Target, the F0F1 ATP synthase epsilon subunit from Thermosipho: MRLKIYYPNGLYFDKEVDIVTVRTEVGEMGILKDRAPIIAKLKVDKVIAKKNDEKFEYIVDDGFLHCDGENVIIITEDVKDEINPHEYLGG

Starting design, an 89-residue minibinder: NLAERRNKEFLKFAKDFYNLRMYLINNVKSPKIKEELVSIMKSLLKLAVVTYVEGFEGASGEIREIARLFKEGKEDEAIEKLVKLIRQQ

In silico complex, binder last:
């Protein structure tokens, strides 16, 4: 399935992944291909995506998630790499 | 009561979503990405409203009317009514 993360500067992430794990206001959830369509409000917390042995970890701000079984779309006010938690102001 | 609380919580969810949409649309520089966001967020708002109404018998008549407009393809009219409703909160 395809994970896309949108934020004010555009498209932050756009890759094929096997699973996405997020924190929502109703709890933690894991999203696999062919799940029923959902929309959820995200908490300010991490988003974890895995493709085979690759792991992608990001911190998202206020945002929303949607999945339709083939695509996972995250729309957020801010996103940054958890490995590099330092935020660059101005760009 | 519980139904009133759930409806109020849904309208707060919808208000937060709409505000994020306006923030992103006003700040994204790329016309292509902006076009994608406009389309995506309109479809997501429809999904949120329709799913809420279909999953909750206690959904208010106002929210049910907005869902019906979305299902009829009257998306701009549905969004206009939703915006008016969330402003009343």
């Amino acid at each position: 399935m395809r994970l896309k993360i949108y934020y004010p500067n555009g498209l932050y992430f756009d890759k094929e992944v096997d699973i996405v794990t997020v924190r929502t206001e109703v709890g933690e959830m894991g999203i696999l291909k062919d799940r029923a369509p959902i929309i959820a409000k995200l908490k300010v917390d991490k988003v974890i995506a895995k493709k085979n042995d690759e792991k992608f970890e990001y911190i998202v701000d206020d945002g929303f998630l949607h999945c339709d079984g083939e695509n996972v779309i995250i729309i957020t006010e801010d996103v940054k790499d958890e490995i590099n938690p330092h935020e660059y102001l101005g760009g | 009561n519980l139904a009133e609380r759930r409806n109020k919580e849904f309208l707060k969810f919808a208000k937060d979503f709409y505000n994020l949409r306006m923030y992103l649309i006003n700040n994204v520089k790329s016309p292509k990405i902006k076009e994608e966001l406009v389309s995506i967020m309109k479809s997501l708002l429809k999904l949120a409203v329709v799913t809420y109404v279909e999953g909750f018998e206690g959904a208010s008549g106002e929210i049910r009317e907005i869902a019906r407009l979305f299902k009829e393809g009257k998306e701009d009219e549905a969004i206009e009514k939703l915006v008016k409703l969330i402003r009343q909160q």

The site is a largely β-stranded surface. Binder helix 1 lies across target I39, F64 and I75 and reaches the loop at P8, while helix 2 runs past target Y6, I73 and H66. All structures and binding changes described here are computed predictions, not laboratory measurements. Each trial modifies the best design so far, termed the parent.

In trial 1, L24→M pushes predicted binding upward. On helix 1, leucine contacts target Y7, P8 and I75. Methionine keeps these partners and adds Y6, plausibly through its longer, flexible side chain. The substitution is retained.

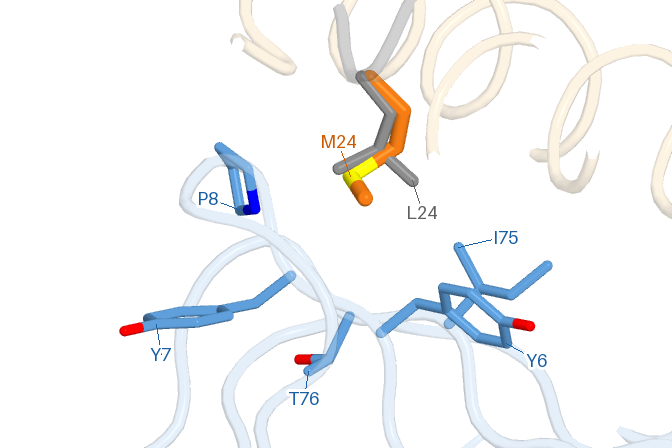
L24→M, with the old side chain in gray, the new one in orange, and target Y6, Y7, P8, I75 and T76 in blue. Dashes in these pictures mark polar contacts in a single prediction; the text follows the consensus of the predictions, so the two can differ.

Introduced in trial 2, L44→V is a setback for modelled binding. Both residues rest against target H66 from helix 2, and valine also meets I39, so the contacts do not explain the decline. Valine's low helix propensity may contribute. The parent is unchanged.

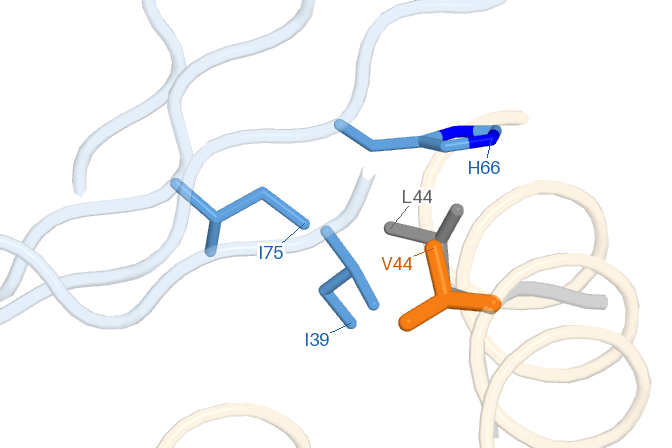
L44→V beside target I39, H66 and I75.

In silico, I33→M/L44→S (trial 3) should raise affinity. On helix 2, M33 covers target Y6 and G10 as isoleucine did, while S44 adds a hydrogen bond to target H66. Binder L47 gains target P37 and I38, and binder D16 loses packing against K41. A hydroxyl may suit the polar histidine ring, although neither substitution is tested alone. Both are carried forward.

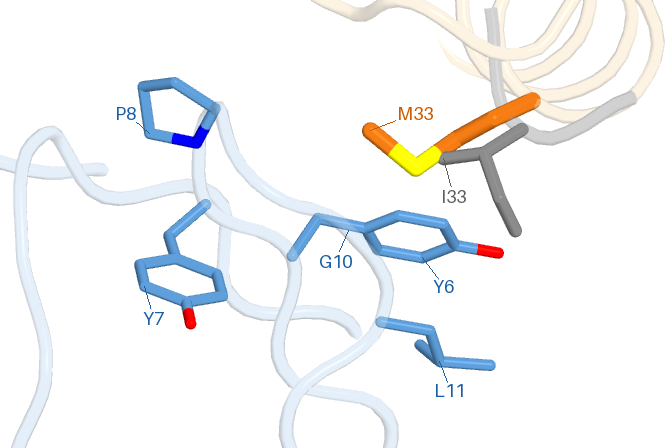
I33→M beside target Y6, G10 and L11.

Given M24→V/M33→N (trial 4), the binder is expected to bind far worse. V24 still meets target Y7, P8 and I75, but N33 only grazes the Y6 and G10 surface that methionine covered. Binder F13 also loses target K41. Reduced nonpolar coverage may outweigh the gains, which include a backbone hydrogen bond between binder V28 and target P8. The pair is discarded.

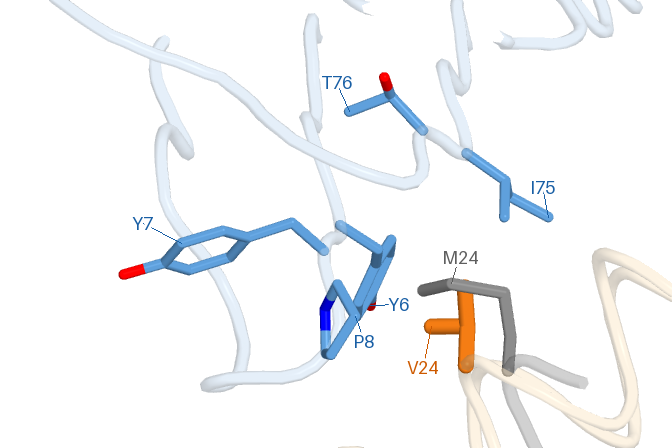
M24→V among target Y6, Y7, P8 and I75.

Against the target, the L20→I form (trial 5) is predicted to perform far worse than the parent. From helix 1, leucine spans target G63, F64 and E77, whereas isoleucine keeps only F64, and binder V28 loses target P8. Since the two residues are isomers, shape appears to matter beyond hydrophobicity. L20 stays.

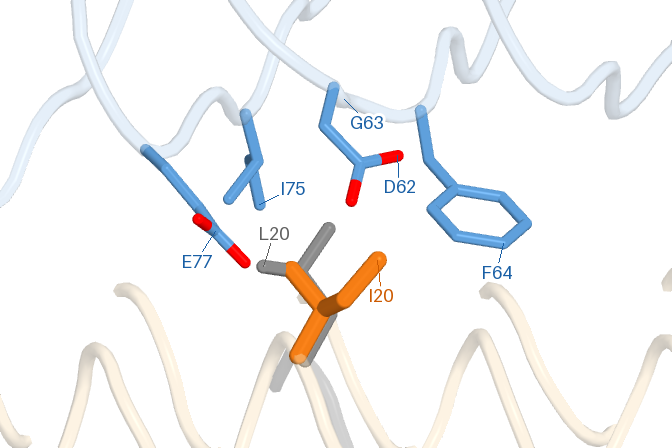
L20→I near target G63, F64 and E77.

For trial 6, K29→W, the computed verdict is destabilizing for binding. Lysine and tryptophan alike only brush target P8 from a binder loop. The large ring thus adds no packing, but the contacts give no clear reason for the loss. K29 is kept.

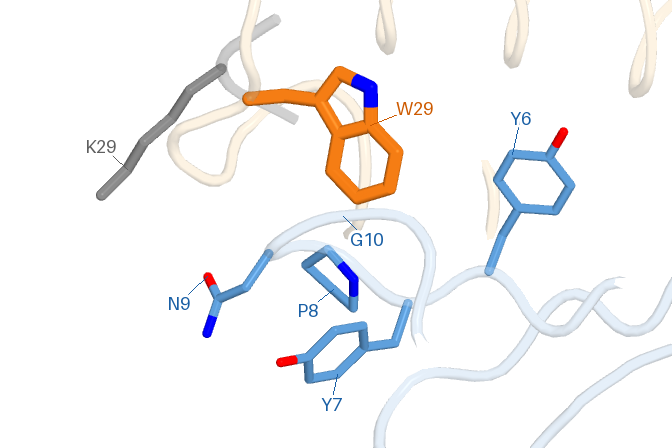
K29→W near the target segment from Y6 to G10.

In trial 7, R21→I pushes predicted binding sharply upward. Arginine has no stable target partner at this helix 1 position, whereas isoleucine meets target I75. Binder L20 gains target T76, binder Y23 settles against target P8, and binder N27 hydrogen-bonds to that proline's backbone. Some contacts lapse, including the salt bridge from binder D16 to target K41. Removing a long, charged side chain beside a nonpolar patch may let the helix seat better. This variant becomes the parent.

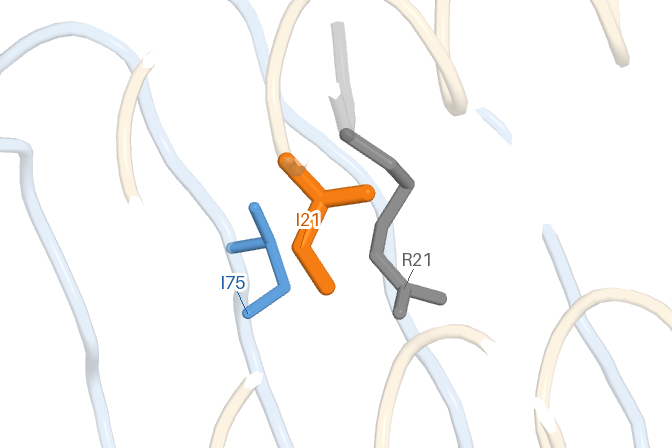
R21→I beside target I75.

Introduced together in trial 8, F17→R/M24→F are a major setback for modelled binding. R17, on helix 1, keeps target F64 but lies against the like-charged K41. F24 trades target Y6 for T76 and E77, and binder F13 loses target A40, K41 and F64. Charge repulsion, ring bulk or both could displace the helix. Neither substitution is kept.

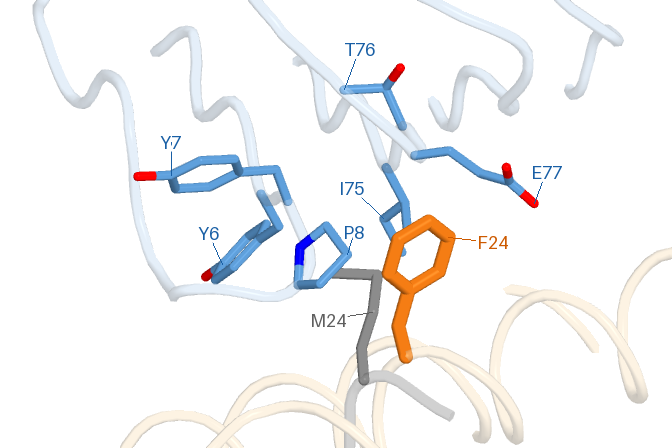
M24→F among target Y6, Y7, P8, I75, T76 and E77.

In silico, N27→S/S44→L (trial 9) should lower affinity greatly. The hydrogen bonds to the target P8 backbone and to H66 both disappear, although leucine contacts I39 and H66. Binder F13, I21 and L47 also lose target A40, I75 and H66, respectively. This trial alone cannot divide the cost between the substitutions, and the parent stands.

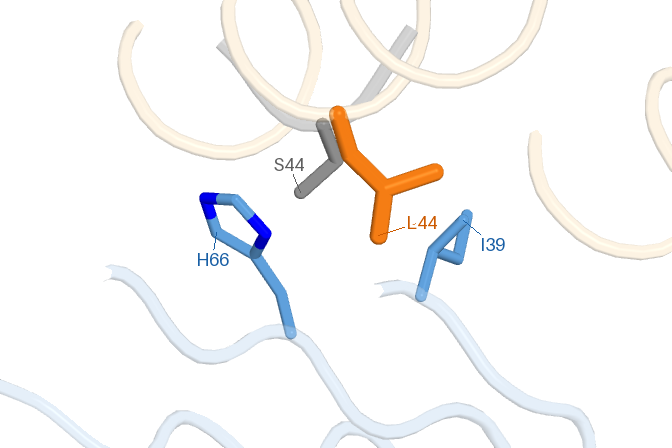
S44→L beside target I39 and H66.

Given M24→L/N27→S (trial 10), the binder is expected to bind better. L24 now reaches the same target residues as methionine, including Y6, and S27 rests on target P8 without asparagine's hydrogen bond. Binder F17 gains target I39 and I75, and binder D16 gains F64. Because N27→S is shared with trial 9, that loss more likely arose from S44→L. Both of the present substitutions are adopted.

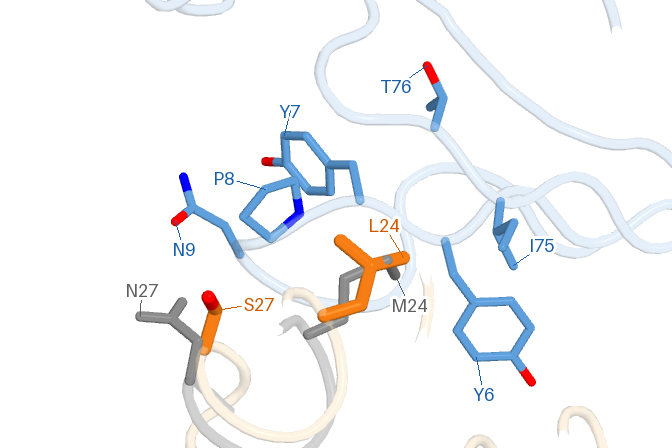
M24→L/N27→S near target Y6, Y7, P8 and I75.

The V28→L/M33→L form (trial 11) is predicted to perform on a par with the parent. In the binder loop, L28 contacts target G10, which valine only skims. L33 keeps target G10 and L11 but gives up Y6. These small changes may offset each other, and the parent is retained.

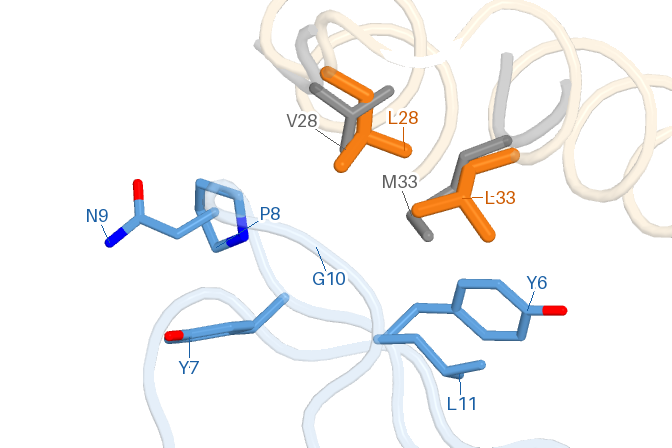
V28→L/M33→L along the target segment from Y6 to L11.

For trial 12, F13→I/L20→N, the computed verdict is strongly destabilizing for binding. On helix 1, F13 covers target I39, A40, K41 and F64, whereas isoleucine scarcely reaches F64. N20 keeps F64 and hydrogen-bonds to the target D62 backbone, but loses I75, T76 and E77. The polar bond apparently cannot replace the packing lost at the two positions. The pair is discarded.

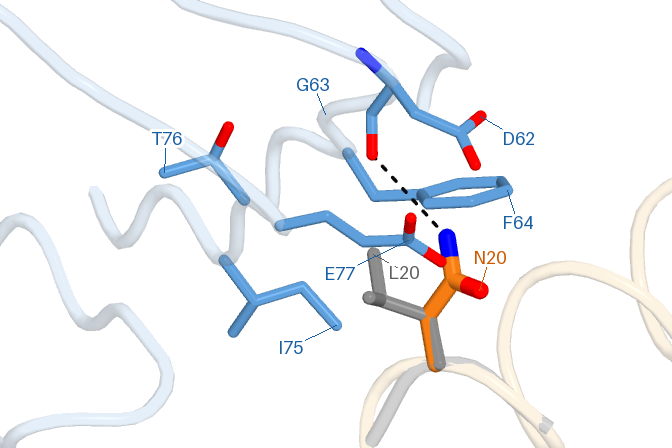
L20→N near target D62, F64, I75, T76 and E77.

In trial 13, S27→L/E36→Y pushes predicted binding downward. L27 contacts target P8 just as serine does. On helix 2, Y36 replaces glutamate's hydrogen bond to target Y6 with packing against Y6 and I73. Binder M33, I40 and S44 lose packing on target L11, Y6 and H66, respectively, suggesting that the ring disturbs this helix, although its effect is not isolated. Neither substitution is kept.

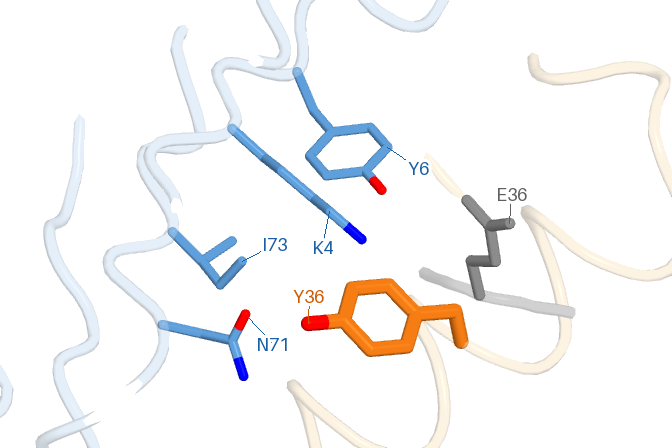
E36→Y near target K4, Y6, N71 and I73.

Introduced in trial 14, I21→A is roughly neutral for modelled binding. Alanine largely gives up target I75, and binder D16 loses target F64. The gain in trial 7 therefore probably owes more to removing arginine than to isoleucine's own contact. The parent keeps I21.

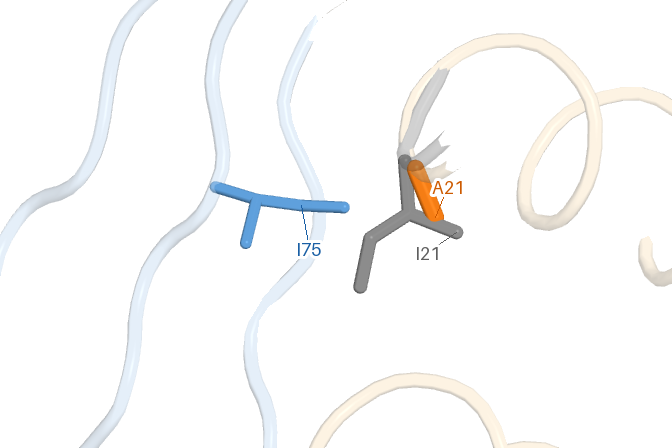
I21→A beside target I75.

In silico, S27→V (trial 15) should leave affinity about the same. Both side chains lie against target P8, suggesting that the serine hydroxyl is dispensable. S27 remains.

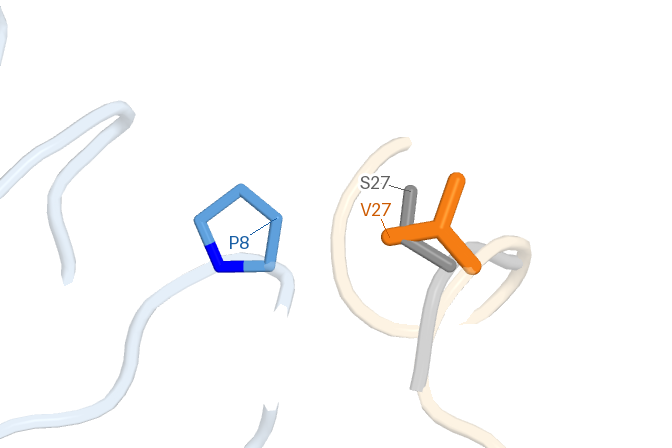
S27→V beside target P8.

Given L20→K/S44→R (trial 16), the binder is expected to bind far worse. The complex cannot be modelled reliably, so no new contacts can be assigned. Long, cationic side chains plausibly fit poorly where L20 meets target F64 and I75, or where S44 bonds to target H66. The parent stands.

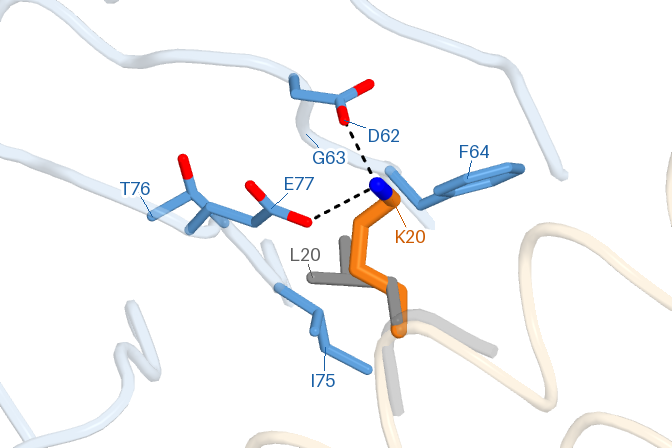
L20→K with target F64, I75, T76 and E77.

The best design overall is that of trial 10, which differs from the start by R21→I/N27→S/I33→M/L44→S. Its interface is modelled with confidence, and its predicted binding is far better than that of the starting design.

Final sequence: NLAERRNKEFLKFAKDFYNLIMYLINSVKSPKMKEELVSIMKSSLKLAVVTYVEGFEGASGEIREIARLFKEGKEDEAIEKLVKLIRQQ

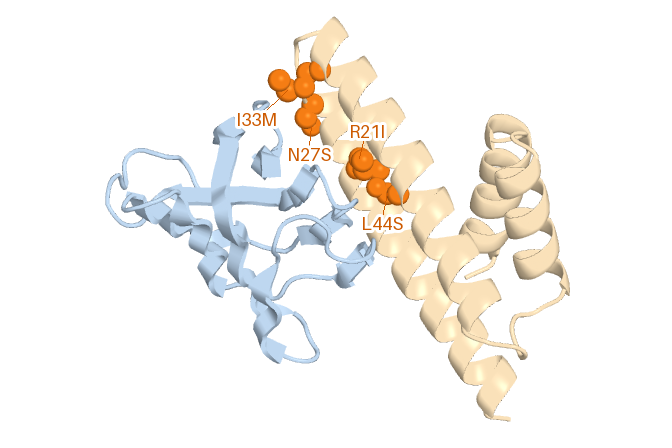
The final complex, with the target in pale blue, the binder in pale orange and side chains that differ from the start as orange spheres.

The predictions favor a nonpolar face on binder helix 1: phenylalanines at 13 and 17 over target I39 and F64, leucine at 20 against target F64 and I75 through E77, and leucine or methionine at 24 by target Y6 through P8. Binder position 21 does better with isoleucine or alanine than with arginine, and position 27 accepts serine or valine. On helix 2, they favor a nonpolar residue such as methionine at 33, with hydrogen bonds from binder E36 to target Y6 and from binder S44 to target H66. Binder L37, I40 and L47 supply further packing but are not varied.

The predictions disfavor isoleucine at 20, valine at 44 and tryptophan at 29. On the weaker evidence of paired substitutions, they also argue against polar or charged residues at 17, 20 and 33, a smaller residue at 13, aromatic rings at 24 and 36, and large side chains at 44.